# Fitting a nanobody to a lyase from Nitrosopumilaceae

This site on a lyase from Nitrosopumilaceae poses a problem of mixed chemistry. Its strands and loops present greasy and aromatic side chains beside polar ones, so a binder must cover the former without leaving the latter short of hydrogen-bond partners. All structures and outcomes here come from computation, not experiment.

Target sequence: MNGFLFLISLLVLSTGIAYAQPLDQIHSQITSNDDISAVIQLDWNYDELVKKYEIGCVSCIPNTSYFSTETSFNLKNVTAFPNSSYAMLYIIAYDSNDEIIDAKQILVDIKS

Starting nanobody: EVQLVESGGGLVQAGGSLRLSCVASGIISSLYLMAWYRQPPGNERDWVATIFGGETYYADSVKGRFTVSRDNAKNTLYLQMNSLEPEDTATYYCWDYRNIIWGQGTLVTVSS

The two are predicted to dock like this:
């Protein structure tokens, strides 16, 4: 099984101290998968600065997004890119001024 | 309204290089969450690369050969393509996840 740590979002050229971001620890779990489409449960940590999240699927057709105020989301009908085993999801965290304060991509292997 | 215009495509010999540009216009919150896709002749549109904040991600078939970058002052996303192979022949599209908009594409033909 994978043995490597999740990389903290640190730019290669960064010299500063790494700070925890709202989306630093996203858990993803495939809850249903028939190699054509999957249901993906996403969970992440609460952050008091975040007012809403945008959750989307880059690899899906149609390419749609959802807004939520919760720190979990059950994303249905997830499909991989046409010539890949990977689906690509994203979460964007917005503050009260509708400005992005964090964003992460999640690659999930749905064709094993 | 946001518009994306790709350019820089053309005919190139195998082993060569090309740099594609995607100029964004309209209301844009930065080139924060953008991607390159490609559509080989007679095939489905494939994911190539994504830039997400300060992070970049690549499809396995292009990793090590292609580089995404952006110039926020020019509202331009770039795709540097090196060591081109005939299977890289496709129409290349720029994608904006947040505005859910495609460019019109630029054709790259790699001859052997």
């Amino acid at each position: 099984m994978n043995g490597f740590l999740f990389l903290i979002s640190l730019l290669v050229l960064s010299t500063g101290i790494a700070y925890a971001q709202p989306l630093d620890q996203i858990h993803s779990q495939i809850t249903s998968n028939d190699d054509i489409s999957a249901v993906i449960q996403l969970d992440w940590n609460y952050d008091e600065l975040v007012k809403k999240y945008e959750i989307g699927c880059v690899s899906c057709i149609p390419n749609t997004s959802y807004f939520s105020t919760e720190t979990s989301f059950n994303l249905k009908n997830v499909t991989a890119f046409p010539n890949s085993s990977y689906a690509m999801l994203y979460i964007i965290a917005y503050d009260s001024n509708d400005e992005i304060i964090d964003a992460k991509q999640i690659l999930v292997d749905i064709k094993s | 309204e946001v518009q994306l215009v790709e350019s820089g495509g053309g005919l190139v010999q195998a082993g060569g290089s090309l740099r594609l540009s995607c100029v964004a216009s309209g209301i844009i919150s930065s080139l924060y969450l953008m991607a390159w896709y490609r559509q080989p002749p007679g095939n489905e549109r494939d994911w190539v690369a994504t830039i997400f904040g300060g992070e970049t991600y690549y499809a396995d078939s292009v990793k090590g050969r292609f580089t995404v970058s952006r110039d926020n002052a020019k509202n331009t996303l770039y795709l540097q393509m090196n060591s081109l192979e005939p299977e890289d022949t496709a129409t290349y599209y720029c994608w904006d996840y947040r505005n859910i908009i495609w460019g019109q594409g630029t054709l790259v033909t790699v001859s052997s």

Numbering is sequential along each chain, not by an antibody scheme. Each variant is made from, and compared with, the best design so far. Headings name binder replacements.

## Glu55 to Val, Tyr97 to Glu

Glu55 in CDR2 has no steady contact, while Tyr97 in CDR3 rests on the target's Val58 and Tyr90. After these replacements, how well does the nanobody bind?

Prediction: Probably less well. No reliable pose emerges. Putting charge against a hydrophobic patch may be costly.

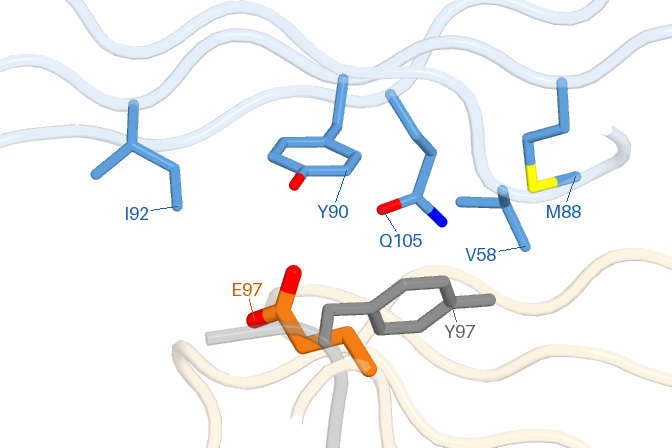
Tyr97 to Glu near Val58 and Tyr90, with the old side chain gray, the new one orange and target residues blue. Only one of the repeated predictions is pictured each time, with dashes for its possible hydrogen bonds; a bond that most other predictions lack is treated as absent in the text.

## Ser29 to Phe, Thr56 to Ser, Tyr57 to Lys, Tyr97 to Asn

Ser29 (CDR1) and Thr56 (CDR2) lack steady contacts. Tyr57 lies against the target's Gln105, and Tyr97 against its Val58 and Tyr90. Would these replacements make binding worse or better?

Prediction: Far better, and all four carry forward. The pose shifts. Asn97 hydrogen-bonds to the target's Asn63 and Tyr90, Lys57 packs against its Met88 and Gln105, Ser56 grazes Gln105, and Phe29 stays free. The binder's Tyr32 gains a hydrogen bond to the target's Glu54. Better polar pairing may explain the gain, though no replacement is isolated.

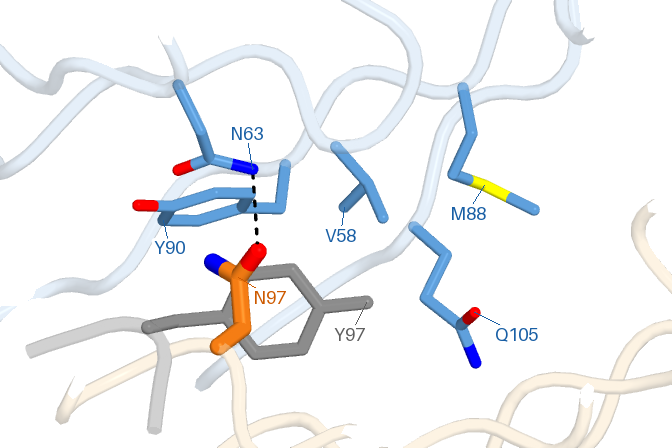
Tyr97 to Asn near the target's Val58, Asn63 and Tyr90.

## Thr50 to Ile, Phe52 to His

In CDR2, Thr50 touches the target's Met88 and hydrogen-bonds to its Gln105. Phe52 covers the target's Tyr90, Ile92, Ala103 and Gln105. Suppose both were replaced: what would happen to binding?

Prediction: It would probably weaken greatly, with no dependable pose. Isoleucine lacks threonine's hydroxyl, and histidine may be too polar for this patch.

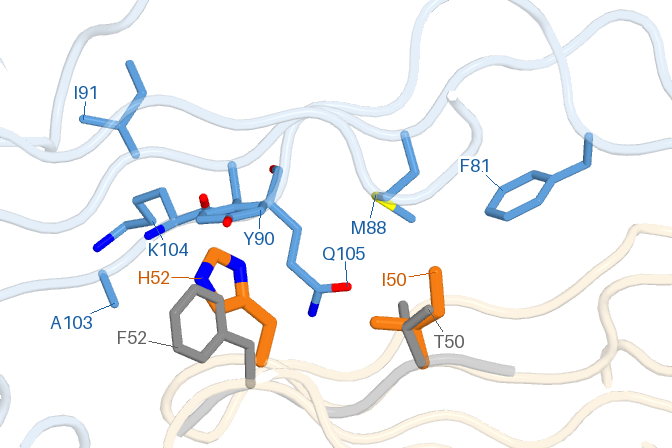
Phe52 to His and Thr50 to Ile, overlaid on the earlier pose near the target's Met88, Tyr90 and Gln105.

## Thr50 to Ile, Ile100 to Val

Thr50 meets the target's Met88 and Gln105, and the binder's Ile100 (CDR3) leans on the target's Asn63. Does this variant bind more tightly than the best design so far?

Prediction: No, much less tightly, and its placement is uncertain. Losing Thr50's hydrogen bond is again a suspect.

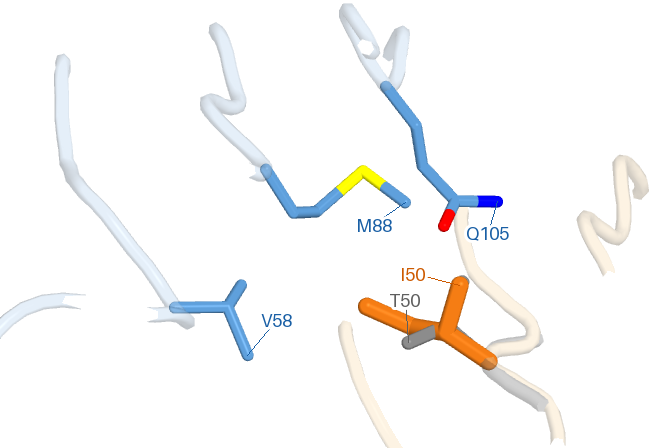
Thr50 to Ile, overlaid on the earlier pose near the target's Met88 and Gln105.

## Leu31 to Gly, Glu55 to Ala

Leu31 (CDR1) brushes the target's Ile100. Glu55 now makes two hydrogen bonds with the target's Gln105, involving both chains' backbones. How well does this variant bind?

Prediction: Probably far less well, without a settled pose. Alanine's side chain cannot hydrogen-bond, and glycine may loosen CDR1.

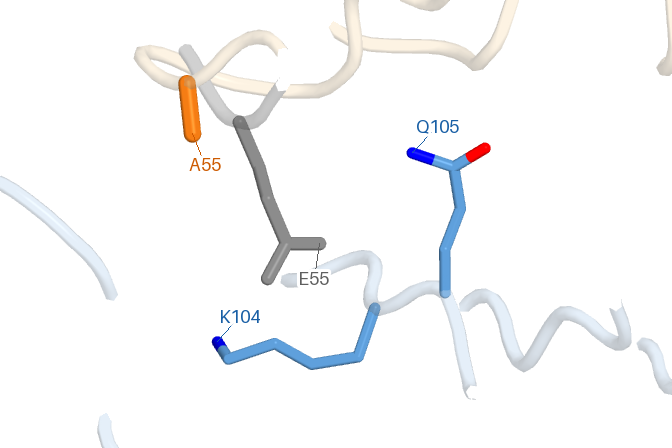
Glu55 to Ala near the target's Lys104 and Gln105.

## Tyr32 to Ile, Thr50 to Gln, Ile51 to Thr, Glu55 to Thr

Tyr32 (CDR1) hydrogen-bonds to the target's Glu54 and Tyr90 and packs against its Tyr90 and Ile92. Thr50 and Glu55 bond to the target's Gln105, which Ile51 grazes. Would binding be worse or better?

Prediction: Far worse, with no reliable pose. Disturbing three hydrogen-bonding residues together probably costs too much.

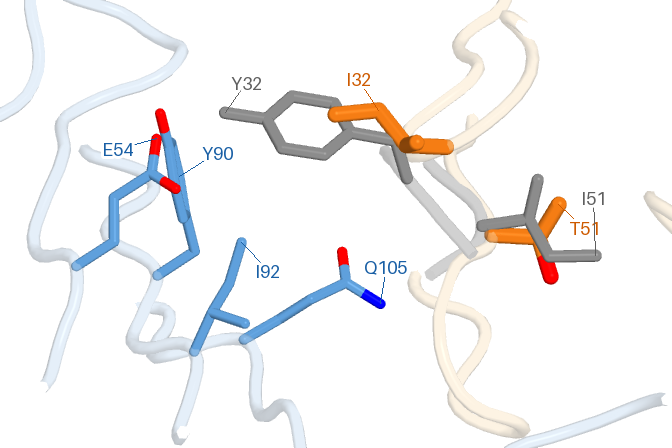
Tyr32 to Ile and Ile51 to Thr, overlaid on the earlier pose near the target's Glu54, Tyr90 and Gln105.

## Glu55 to Asp, Asn97 to Ser

Glu55 bonds to the target's Gln105, and Asn97 to its Asn63 and Tyr90. Suppose both were shortened: what would happen?

Prediction: Binding would likely weaken sharply, leaving the pose unresolved. Both replacements remain polar but may fall short of their partners.

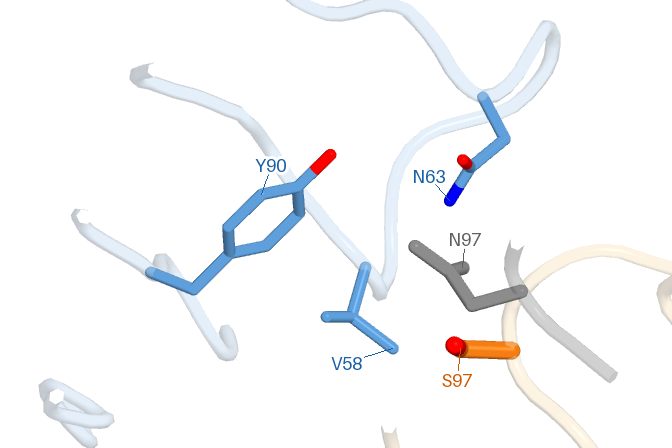
Asn97 to Ser near the target's Asn63 and Tyr90.

## Phe52 to Tyr, Ser56 to Gly

Phe52 sits on the patch around the target's Ile92 and Ala103, and Ser56 skims its Gln105. Does this variant bind more tightly?

Prediction: No, far less tightly, with no convincing pose. The added hydroxyl may crowd a nonpolar spot, or glycine may slacken CDR2.

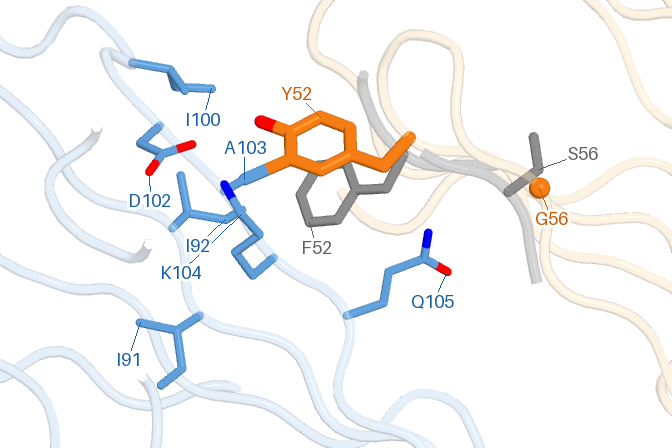
Phe52 to Tyr and Ser56 to Gly near the target's Ile92, Ala103 and Gln105.

## Leu31 to Ile, Leu33 to Val, Gly53 to Arg, Ser56 to Gly

Leu33 (CDR1) packs against the target's Val58, Tyr90 and Gln105. Leu31 and Ser56 touch the target lightly, and Gly53 has no steady contact. How well does this variant bind?

Prediction: Probably much less well, and no clear pose forms. Valine may leave a gap, and arginine may strain the CDR2 turn.

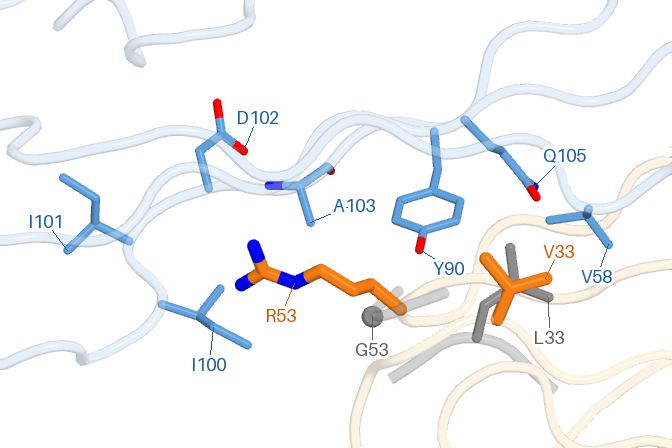
Leu33 to Val and Gly53 to Arg near the target's Val58, Tyr90 and Ala103.

## Leu31 to Ile, Tyr32 to Leu, Thr50 to Val, Gly54 to Leu

Tyr32 bonds to the target's Glu54 and Tyr90, and Thr50 to its Gln105. Leu31 grazes the target, while Gly54 lacks steady contact. Would these replacements hurt or help?

Prediction: They would hurt greatly, leaving no dependable pose. Two hydrogen-bonding hydroxyls disappear, a plausible cause.

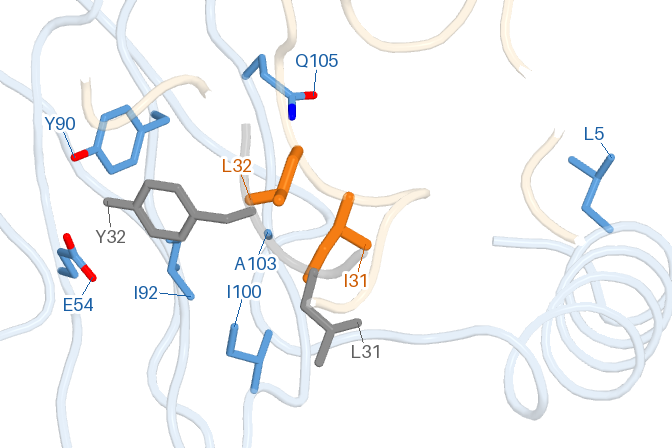
Tyr32 to Leu and Leu31 to Ile near the target's Glu54, Tyr90 and Ile100.

## Tyr32 to Glu, Thr50 to Leu

Tyr32 meets the target's Glu54, Tyr90 and Ile92, and Thr50 its Met88 and Gln105. Suppose both were replaced: what would happen?

Prediction: Binding would probably weaken severely, with placement uncertain. Glutamate may repel the target's Glu54, and leucine offers Gln105 no side-chain hydrogen bond.

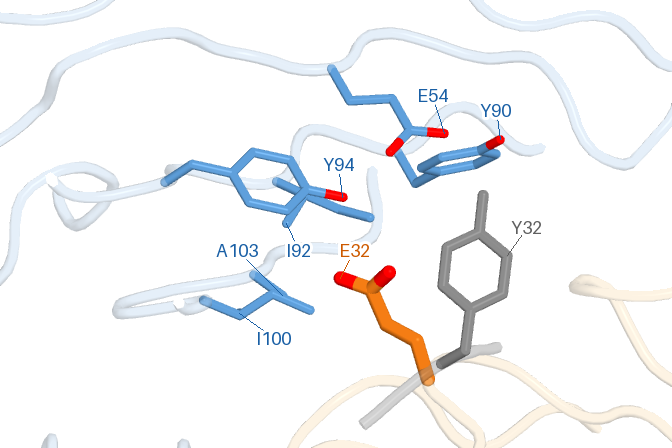
Tyr32 to Glu, overlaid on the earlier pose near the target's Glu54, Tyr90 and Ile92.

## Ser30 to Gln, Glu55 to Ser

Ser30 (CDR1) has no steady contact, and Glu55 bonds to the target's Gln105. Does this variant bind more tightly?

Prediction: No, far less tightly, without a reliable pose. Serine may be too short to reach the target's backbone.

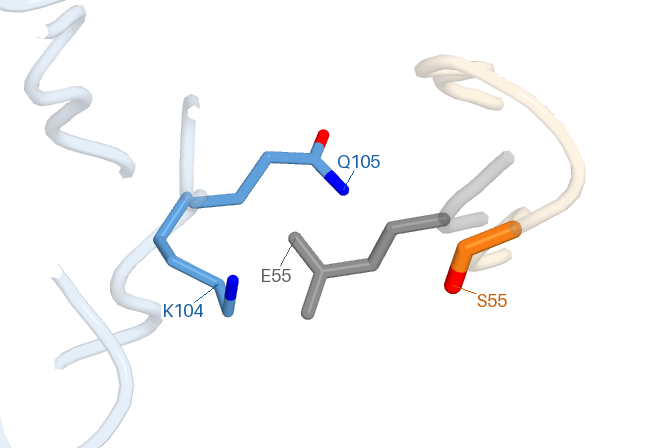
Glu55 to Ser near the target's Lys104 and Gln105.

## Leu31 to His, Ile51 to Tyr

Leu31 brushes the target's Ile100, and Ile51 its Gln105. After these replacements, how well does the nanobody bind?

Prediction: Probably far less well. His31 packs against the target's Ile100 and Tyr51 still skims Gln105, but the binder's Tyr32, Glu55 and Asn97 each lose a hydrogen bond. The rings may nudge the loops out of alignment.

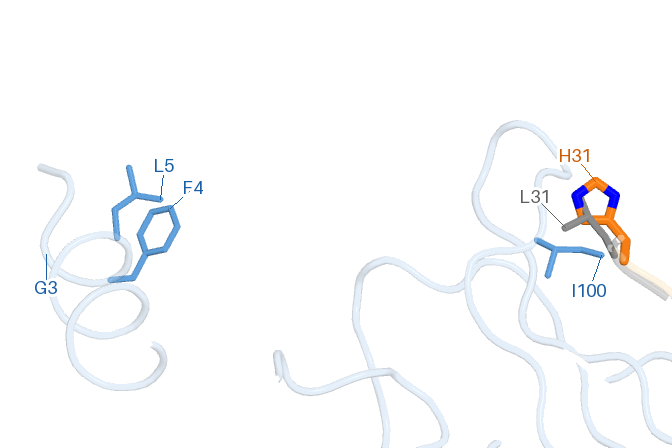
Leu31 to His near the target's Leu5 and Ile100.

## Asn99 to Tyr, Ile100 to Lys

In CDR3, Asn99 has no steady contact, and Ile100 rests on the target's Asn63. Would these replacements make binding worse or better?

Prediction: Better, and both are kept. Lys100 retains the packing and adds a hydrogen bond to Asn63, whose amide probably suits a long side chain with a donor tip. Tyr99 stays free, while Tyr32 gains contact with the target's Ile100.

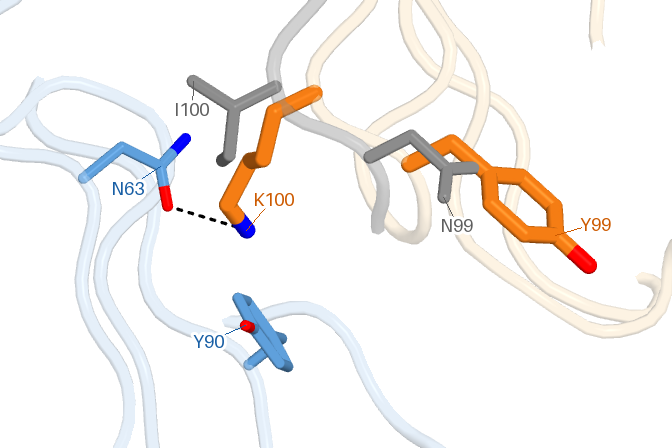
Ile100 to Lys and Asn99 to Tyr near the target's Asn63 and Tyr90.

## Asn97 to His, Lys100 to Ile

Both binder residues hydrogen-bond to the target's Asn63, and Asn97 also to its Tyr90. Suppose both were replaced: what would happen?

Prediction: Binding would likely weaken greatly. His97 bonds to the target's Glu54 and packs against Tyr90, while the binder's Ile100 only grazes Asn63. One new hydrogen bond apparently cannot repay those lost.

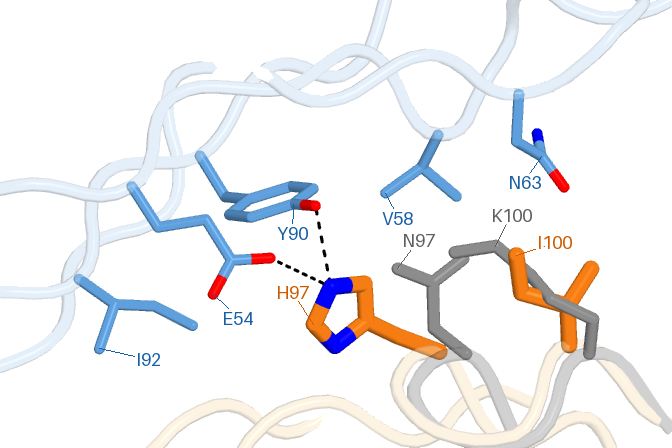
Asn97 to His and Lys100 to Ile near the target's Glu54, Asn63 and Tyr90.

## Tyr32 to Gly, Asn97 to Phe

Tyr32 now covers the target's Ile92 and Ile100 and bonds to its Tyr94. Asn97 bridges the target's Asn63 and Tyr90. Does this variant bind more tightly?

Prediction: No, much less tightly, with no settled pose. Losing both side chains' hydrogen bonds, plus Tyr32's packing, is the likely reason.

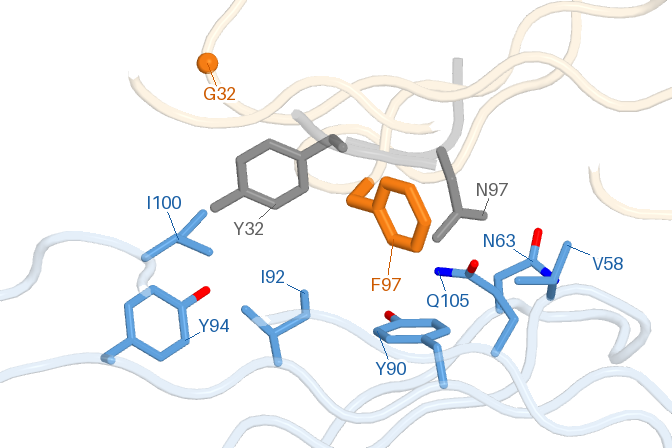
Asn97 to Phe and Tyr32 to Gly near the target's Asn63, Tyr90 and Tyr94.

## Phe29 to Ser, Phe52 to Leu

Phe29 has no steady contact. Phe52 packs against the target's Tyr90, Ile92, Ala103, Lys104 and Gln105. How well does this variant bind?

Prediction: Probably better, and both replacements stay. Ser29 remains free, and Leu52 keeps all those contacts except Tyr90. Tyr32 trades packing on the target's Ile100 for Glu54, and Lys57 reaches the target's Leu107. A smaller nonpolar side chain may seat more comfortably, though Ser29 could contribute.

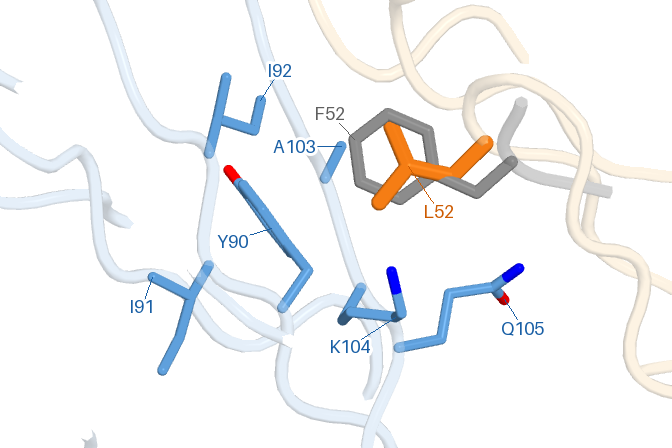
Phe52 to Leu near the target's Ile92, Ala103 and Gln105.

## Thr50 to Val, Asn97 to Lys

Thr50 bonds to the target's Gln105, and Asn97 to its Asn63 and Tyr90. Would these replacements make binding worse or better?

Prediction: Far worse, with no reliable pose. Valine mimics threonine's shape without its hydroxyl, and lysine probably cannot reproduce the compact amide bridge.

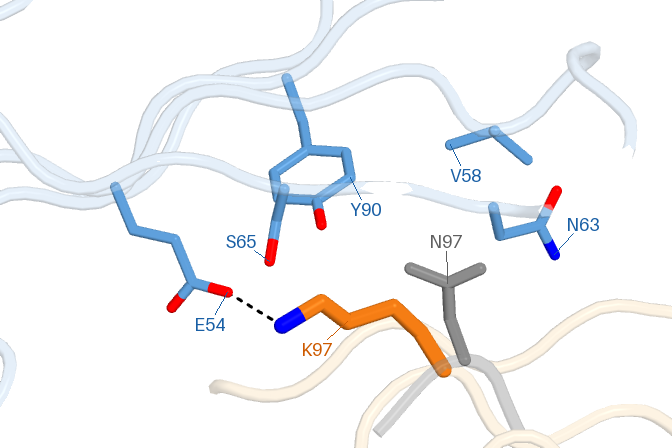
Asn97 to Lys near the target's Asn63 and Tyr90.

## What this target wants from a binder

The best design overall carries Leu52, Ser56, Lys57, Asn97, Tyr99 and Lys100, with Ser29 restored. It is predicted to bind far better than the start, through a confidently modelled interface.

Final sequence: EVQLVESGGGLVQAGGSLRLSCVASGIISSLYLMAWYRQPPGNERDWVATILGGESKYADSVKGRFTVSRDNAKNTLYLQMNSLEPEDTATYYCWDNRYKIWGQGTLVTVSS

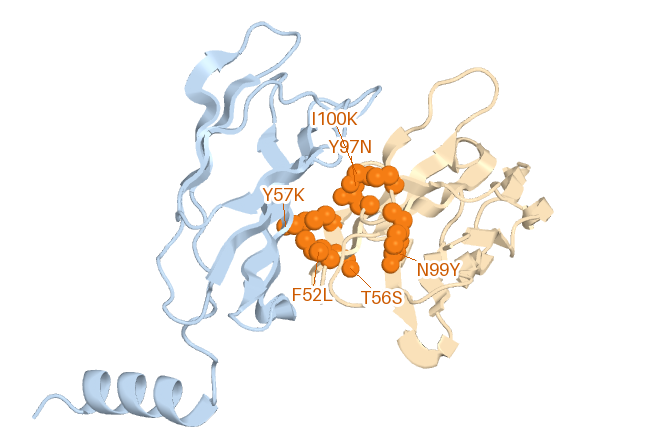
The final complex, with the target pale blue, the binder pale orange and side chains that differ from the start as orange spheres.

The predictions favor well-placed hydrogen bonds amid nonpolar packing. The binder's Thr50 and Glu55 hold the target's Gln105, Asn97 bridges its Asn63 and Tyr90, and Tyr32 bonds to its Glu54 while covering Ile92. Leucines at 33 and 52 suit the patches around the target's Val58 and Ala103. Long lysines at 57 and 100 lie against the target's Met88 and Asn63, respectively. In the framework, Trp47 covers the target's Phe81, Met88 and Leu107, and Asp46 bonds to its Asn83, though neither is varied.

The predictions disfavor losing the hydroxyls at binder positions 32 and 50, shortening Glu55, exchanging Asn97, or putting polar rings at 52. Since every variant combines replacements, these preferences remain inferences.